The surface this antibody Fv comes to cover is a pair of helical stretches and the short loop between them, with many charged side chains and some hydrophobic ones. It belongs to a chorismate mutase domain-containing protein from unclassified Candidatus Peregrinibacteria. All the structures and binding outcomes here are computed, and none has been measured.

Target sequence: MMIDDLRGQIDVLDKKILSLLKERFVIAQQIGDLKKGNDLPVVDEDREALILKKLAEVSIKEGLNPDFVCSVYELIFKESRRLQC

Starting Fv: VH: QVQLVQSGAEVKKPGSSVKVSCKASGGDLYRQAIGWVRQAPGQGLEWVGSVSAMIREQNYARKFQGRVTITADKSSNIAYMELTSLRFEDTAVYYCARIQVFTQSSRRGLFSEYLAVWGQGTTVTVSS VL: QSALTQPPSASGSPGQSVTISCTGTYNDVKDYNYVSWYQQHAGKVPKLMIFEVNKRASGVPDRFSGSKSGNTASLTVSGLQAEDEADYYCSSGGEKLYVTVFGGGTKLTVL

Binder residues are marked HC (heavy chain) or LC (light chain), and numbering runs sequentially along each chain, without an antibody numbering scheme. Each variant is made from the running best and compared with it. At first that is the starting Fv, which has no reliable modelled position on the target.

The first variant pairs HC Val101Asn with HC Gly109Trp, both in CDR-H3, and is a poorer predicted binder than the start. A small hydrophobic side chain turns polar, and a flexible glycine takes on a bulky ring system. Neither design is placed with confidence, so contacts cannot explain the result.

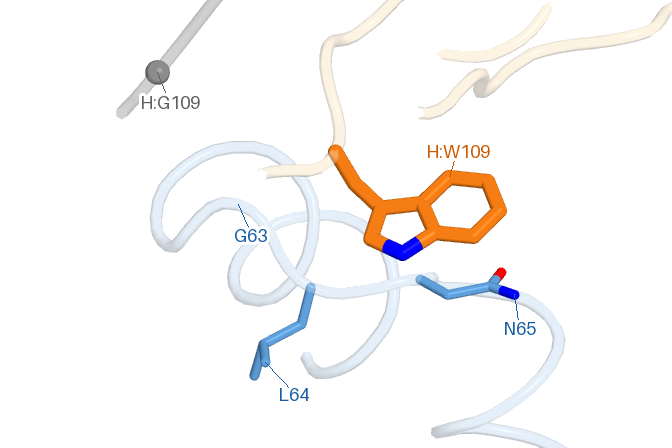
HC Gly109Trp near target Gly63, Leu64 and Asn65, with the old binder laid onto the new pose, the old residue in gray, the new one in orange and target residues in blue. These views use one predicted model apiece and draw its polar contacts as dashes; some don't hold up in repeat predictions, and the text doesn't count them.

HC Thr103Ser with HC Ser105Glu, also in CDR-H3, gives a poorer predicted binder. The loop loses a methyl group and gains a negative charge, but its placement is too uncertain to say whether either meets the target.

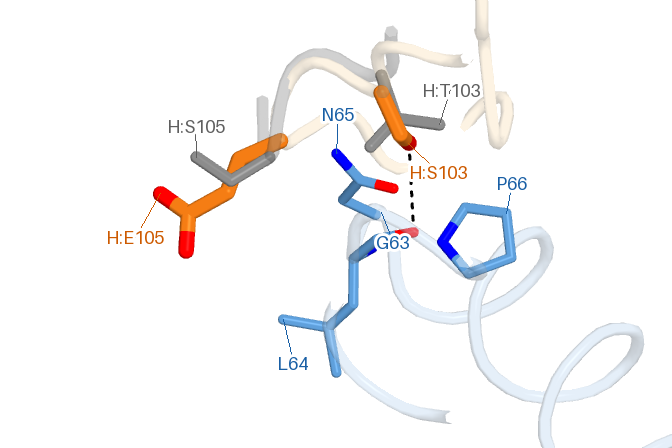
HC Thr103Ser and HC Ser105Glu with target Gly63, Leu64, Asn65 and Pro66.

In CDR-H2, HC Arg56Asn alone makes a poorer predicted binder. Giving up a positive charge could be costly against a surface with so many acidic residues, though without a trustworthy pose that is only a guess.

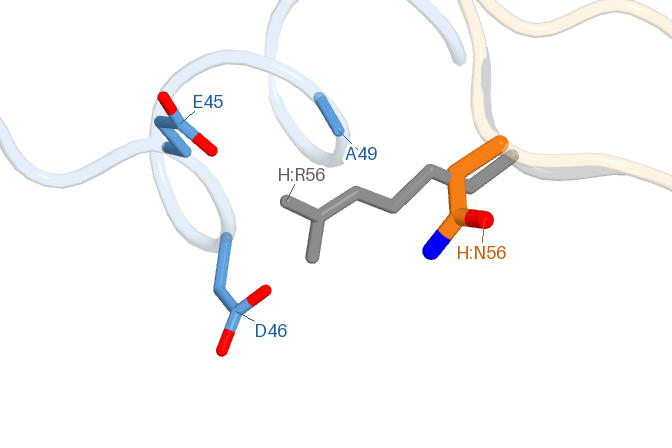
HC Arg56Asn with target Glu45, Asp46 and Ala49.

Combining HC Tyr30Lys in CDR-H1 with HC Arg108Trp in CDR-H3 yields a poorer predicted binder. One loop trades an aromatic ring for a positive charge and the other does the reverse. The docking stays unresolved, and the two effects cannot be separated.

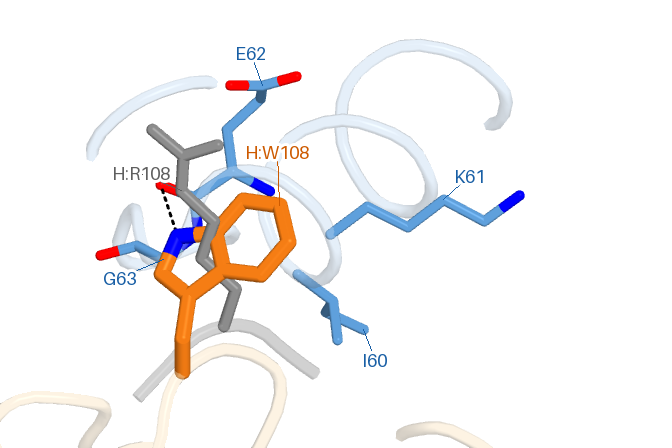
HC Arg108Trp with target Ile60, Lys61, Glu62 and Gly63.

The variant carrying HC Ile55Trp and HC Arg56Ser is a poorer predicted binder, again with no dependable pose. As with the asparagine variant, CDR-H2 loses its arginine, but here the much larger side chain next door could equally be responsible.

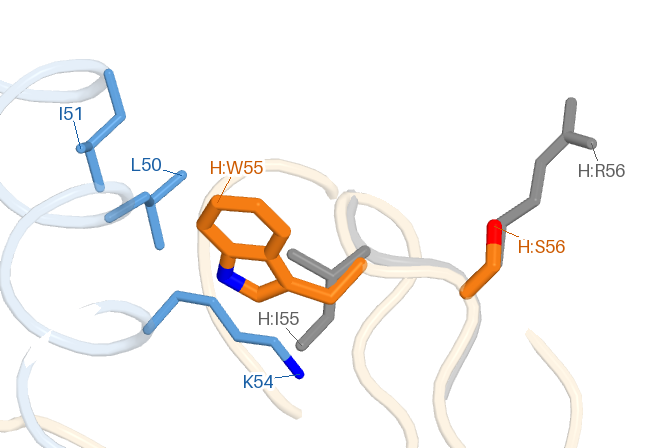
HC Ile55Trp and HC Arg56Ser with target Leu50, Ile51 and Lys54, the old binder laid onto the new pose.

With HC Gly109Arg, the Fv is a poorer predicted binder. Because this mutation comes alone, it suggests that CDR-H3 benefits from glycine's small size or backbone freedom here. There are no reliable contacts to check that against.

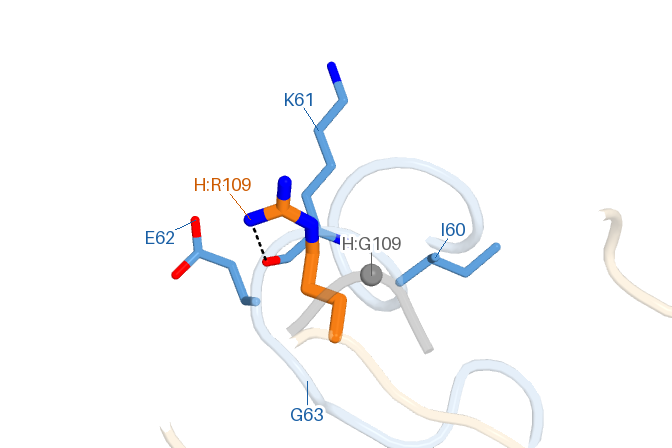
HC Gly109Arg with target Ile60, Lys61, Glu62 and Gly63.

HC Tyr30Arg together with HC Val101Pro produces a poorer predicted binder. CDR-H1 gains a charge, while proline restricts the CDR-H3 backbone and removes an amide hydrogen. The complex is too ill defined to show which matters.

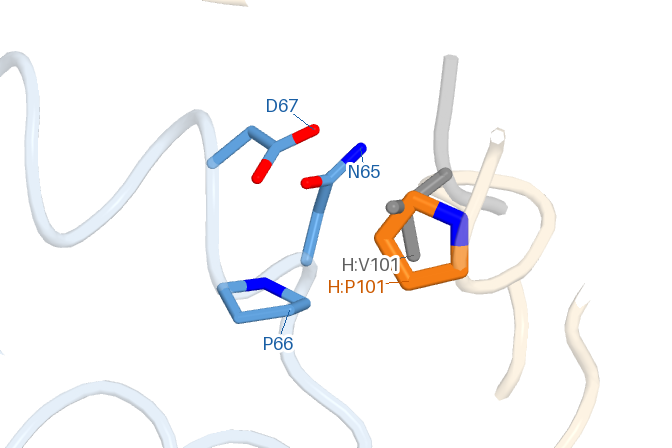
HC Val101Pro with target Asn65, Pro66 and Asp67.

Pairing HC Gly109Asp with LC Tyr98Gln, in CDR-L3, makes a poorer predicted binder. An acid replaces the glycine and a flexible amide replaces an aromatic ring, with no settled pose to interpret. None of the mutations so far is kept.

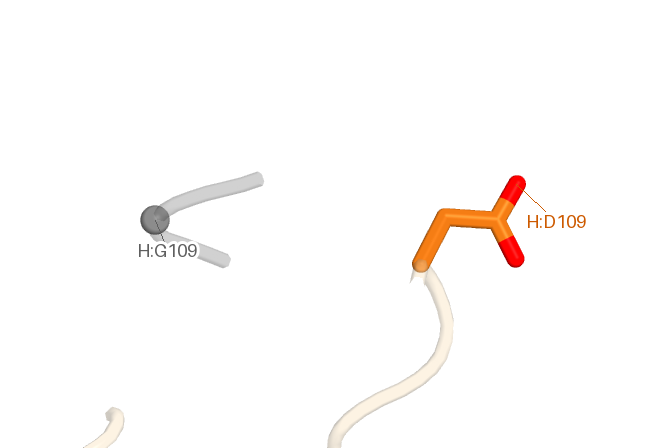
HC Gly109Asp, with the old binder laid onto the new pose and no target residue close enough to be drawn.

HC Met54Arg, in CDR-H2, gives a better predicted binder and becomes the running best. Where the methionine version had no clear placement, this one docks confidently. The arginine forms a salt bridge with target Glu74, hydrogen bonds to target Ser71 and the backbone of target Asp67, and rests against target Cys70. Arginine is long like methionine but ends in a charged group that donates hydrogen bonds, which plausibly anchors the Fv on this acidic helix.

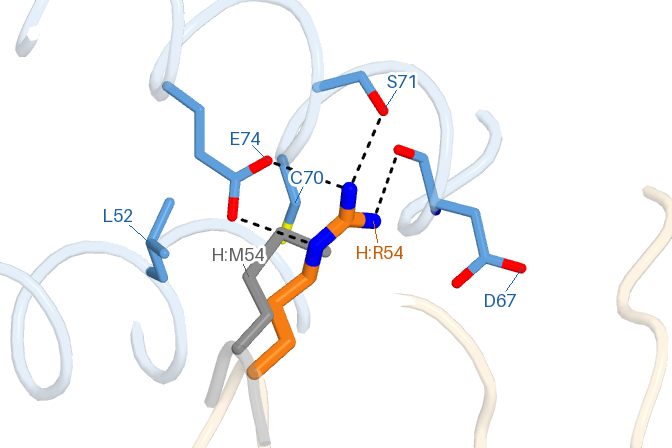
HC Met54Arg with target Leu52, Asp67, Cys70, Ser71 and Glu74.

Adding HC Ser105Ile in CDR-H3 makes a better predicted binder, and the mutation is carried forward. The serine has no consistent contact with the target, whereas the isoleucine grazes target Glu62, Gly63 and Leu64. A hydrophobic side chain may suit the neighbourhood of that leucine, but contacts this light explain the gain only in part.

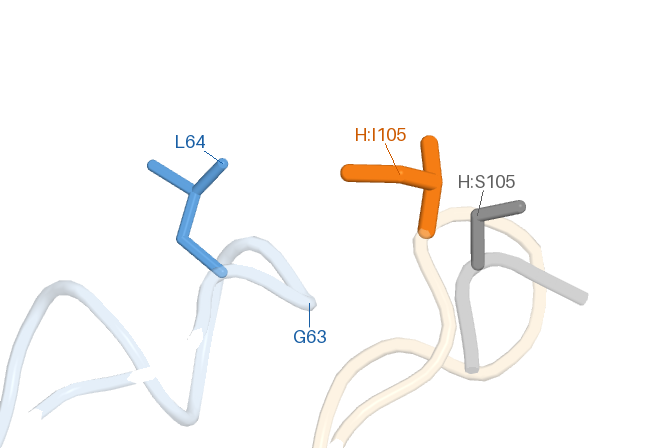
HC Ser105Ile with target Gly63 and Leu64.

The variant with HC Gln104Asn and HC Arg108Pro is a better predicted binder, so both join the running best. HC position 104 only brushes target Gly63, before and after. HC Arg108 had lain against target Lys61 and Glu62, hydrogen bonding to the lysine's backbone and forming a salt bridge with the glutamate. The proline keeps only the packing against the glutamate.

Meanwhile, HC Ile105 gains a backbone-to-backbone hydrogen bond with target Gly63. One reading is that a stiffer CDR-H3 fits the target's loop well enough to outweigh a lost salt bridge, although neither mutation is tested alone.

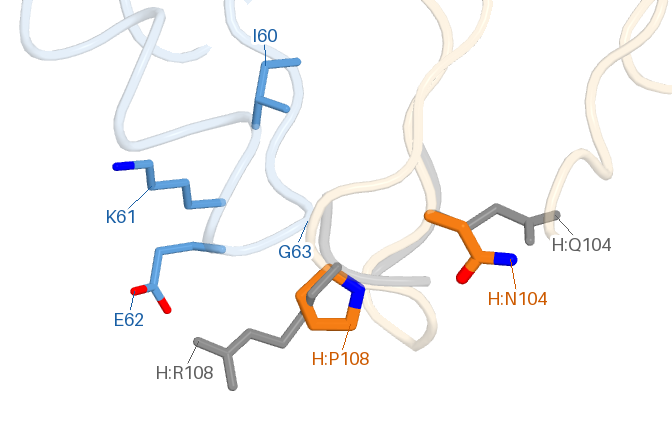
HC Arg108Pro and HC Gln104Asn with target Ile60, Lys61, Glu62 and Gly63.

Back in CDR-H2, HC Ser52Tyr with HC Glu57Leu yields a better predicted binder and the new running best. The serine made no lasting contact, while the tyrosine reaches target Cys70 and packs against it. HC position 57 skims target Lys53 as either glutamate or leucine.

The surroundings shift too. HC Arg54 leaves target Cys70 and the backbone of target Asp67, gains a salt bridge with target Glu48 and lies against target Leu52, though it also nears the like charge of target Arg81. HC Tyr30 loses a hydrogen bond to target Glu74. The benefit could come from the new packing, the repositioned arginine or the removal of an acid facing an acidic target, and it belongs to the pair of mutations.

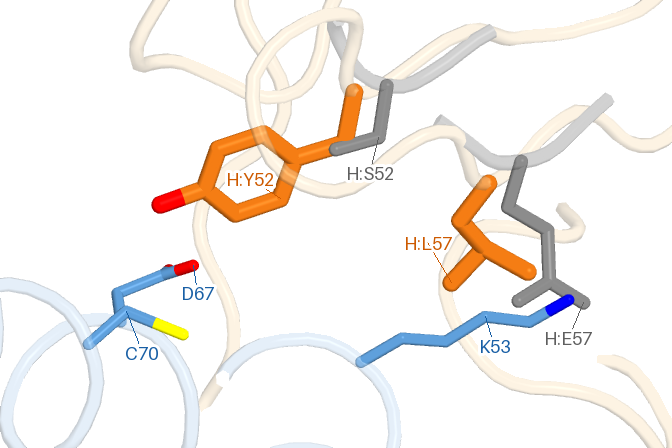
HC Ser52Tyr and HC Glu57Leu with target Lys53, Asp67 and Cys70.

HC Tyr52Arg plus HC Thr103Gln is a poorer predicted binder, and the running best stands. The arginine retains the tyrosine's contact with target Cys70 and adds a salt bridge to target Asp67. In CDR-H3, the threonine had packed against target Leu64 and Asn65 and hydrogen bonded to the latter's backbone. The glutamine bonds to the backbone of target Ile60 instead and extends its packing to target Ile60 and Gly63. HC Val101 also gains contact with target Asp67, and HC Pro108 with target Gly63.

The interface looks richer, so the contacts do not readily explain the result. Possibly the long, flexible side chains cost more to hold in place than their new interactions return.

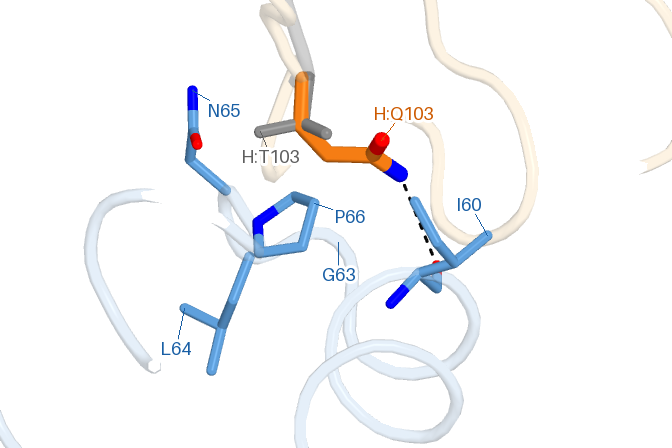
HC Thr103Gln with target Ile60, Gly63, Leu64, Asn65 and Pro66.

HC Arg54Phe makes a poorer predicted binder and is dropped. The ring still packs against target Leu52 and Glu74, but cannot replace the salt bridges to target Glu48 and Glu74. Elsewhere, HC Arg56 takes over from HC Lys74 in pairing with target Glu45, HC Arg31 gains packing against target Glu74, and HC Ile55 comes away from target Lys53. Since phenylalanine and, earlier, methionine both fare worse than arginine, this site appears to need charge as well as bulk, even with target Arg81 nearby.

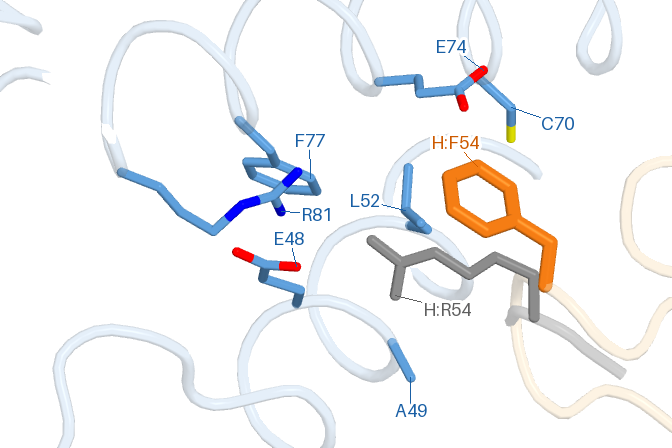
HC Arg54Phe with target Glu48, Leu52, Glu74, Phe77 and Arg81 among the residues drawn.

With HC Val101Thr in CDR-H3, predicted binding is about the same, and the valine stays. Both residues sit against target Pro66 and hydrogen bond through their backbone to target Asn65. Threonine adds hydrogen bonding to target Asp67, while HC Tyr52 loses its contact with target Cys70. These changes may offset each other, or the new bonds may be worth little more than those to water that they replace.

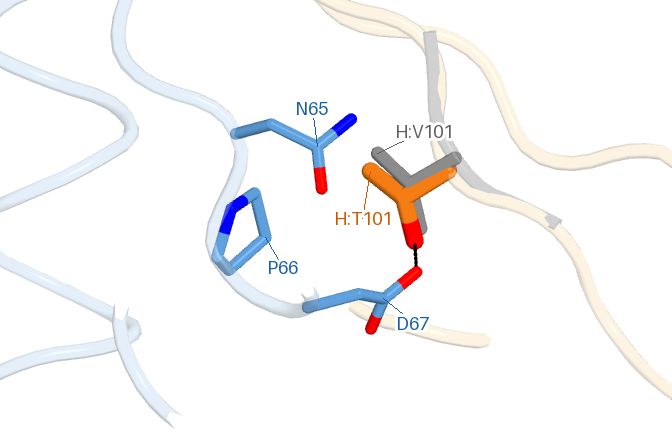
HC Val101Thr with target Asn65, Pro66 and Asp67.

HC Asn104Tyr gives a comparable predicted binder and is not adopted. Despite its size, the tyrosine makes only the same glancing contact with target Gly63. HC Thr103 gains a hydrogen bond to the backbone of target Leu64 as HC Ile105 loses its backbone bond to target Gly63. The side chain at HC position 104 seems to contribute little directly.

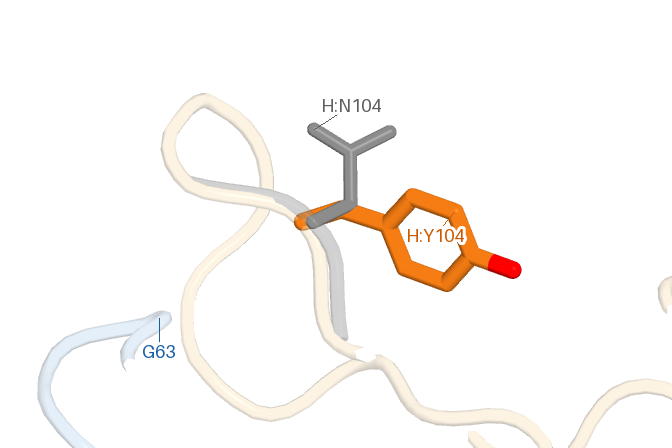
HC Asn104Tyr with target Gly63.

Further along CDR-H3, HC Phe111Tyr is neither a better nor a poorer predicted binder, so the phenylalanine remains. Either ring lies against target Ile60, and the added hydroxyl finds no partner on the target. The shared ring is presumably what counts.

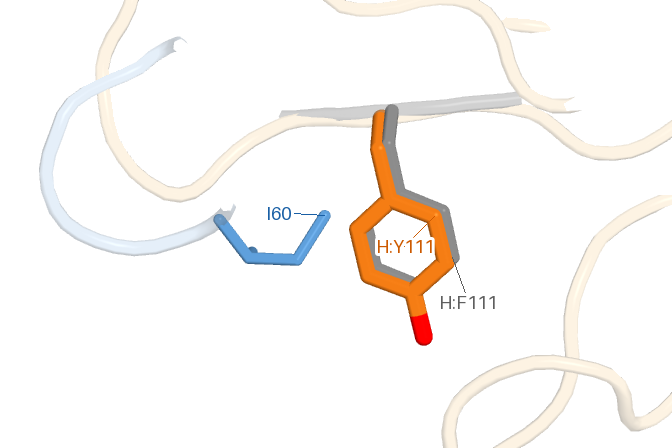
HC Phe111Tyr with target Ile60.

Combining HC Val101Thr with HC Phe102Tyr leaves predicted binding roughly level, and neither is kept. The threonine preserves valine's contacts with target Asn65 and Pro66 and adds a backbone hydrogen bond to target Asp67. Either ring at HC position 102 scarcely reaches target Asn65, and LC Leu97 loses its packing against target Pro66. As with the threonine alone, extra hydrogen bonding brings no evident advantage.

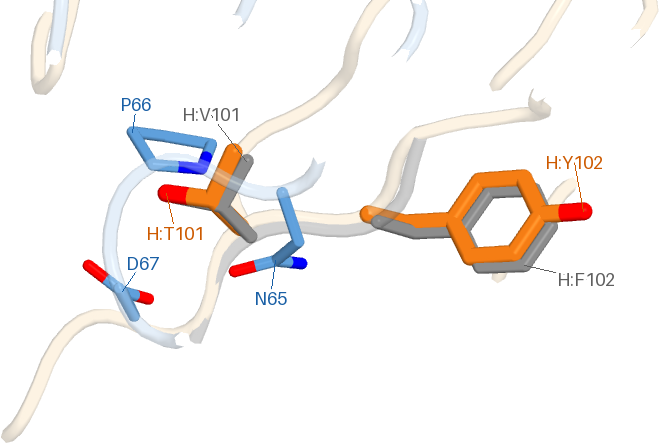
HC Val101Thr and HC Phe102Tyr with target Asn65, Pro66 and Asp67.

The best design overall carries HC Ser52Tyr, HC Met54Arg, HC Glu57Leu, HC Gln104Asn, HC Ser105Ile and HC Arg108Pro, with the light chain unchanged. It is a far better predicted binder than the start, and its interface is modelled with confidence.

Final Fv: VH: QVQLVQSGAEVKKPGSSVKVSCKASGGDLYRQAIGWVRQAPGQGLEWVGSVYARIRLQNYARKFQGRVTITADKSSNIAYMELTSLRFEDTAVYYCARIQVFTNISRPGLFSEYLAVWGQGTTVTVSS VL: QSALTQPPSASGSPGQSVTISCTGTYNDVKDYNYVSWYQQHAGKVPKLMIFEVNKRASGVPDRFSGSKSGNTASLTVSGLQAEDEADYYCSSGGEKLYVTVFGGGTKLTVL

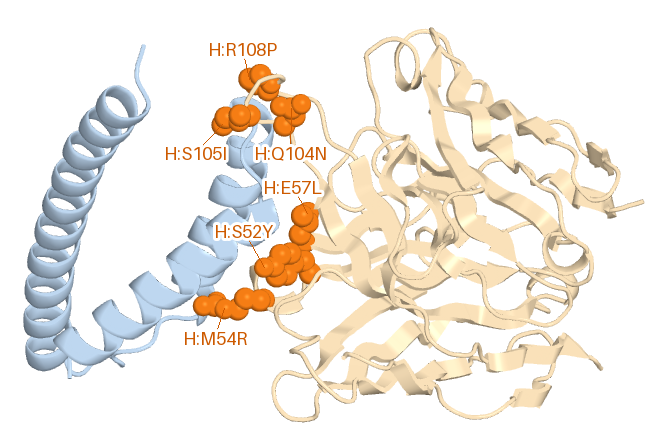
The whole final complex, with the target in pale blue, the binder in pale orange and the side chains that differ from the start as orange spheres.

On this target's helices, the predictions favor positive side chains facing the acids. The clearest case is arginine at HC position 54, which bridges target Glu48 and Glu74 while lying against target Leu52. Around it, HC Arg31 pairs with target Glu74, HC Arg56 with target Asp46, and the framework residue HC Lys74 with target Glu45. Packing comes from HC Ile55 on target Leu52 and Lys53, and from the aromatic HC Tyr52 on target Cys70.

Around the target's loop, they favor a close backbone fit with compact or hydrophobic side chains. HC Val101 and HC Thr103 hydrogen bond to target Asn65, HC Ile105 bonds to the backbone of target Gly63 and packs against target Leu64, and HC Pro108 rests on target Glu62. Target Ile60 is met by the backbone of HC Gly109, an aromatic ring at HC position 111 and LC Leu97, while LC Tyr98 hydrogen bonds to target Asp67.

The predictions argue against a purely hydrophobic residue at HC position 54. They also discourage replacing HC Arg56 or HC Gly109, though that evidence comes from variants without a reliable pose. Extra polar contacts are not enough in themselves: arginine and glutamine together at HC positions 52 and 103 make a poorer predicted binder, and the hydroxyl-bearing replacements at HC positions 101, 102, 104 and 111 bring no predicted gain.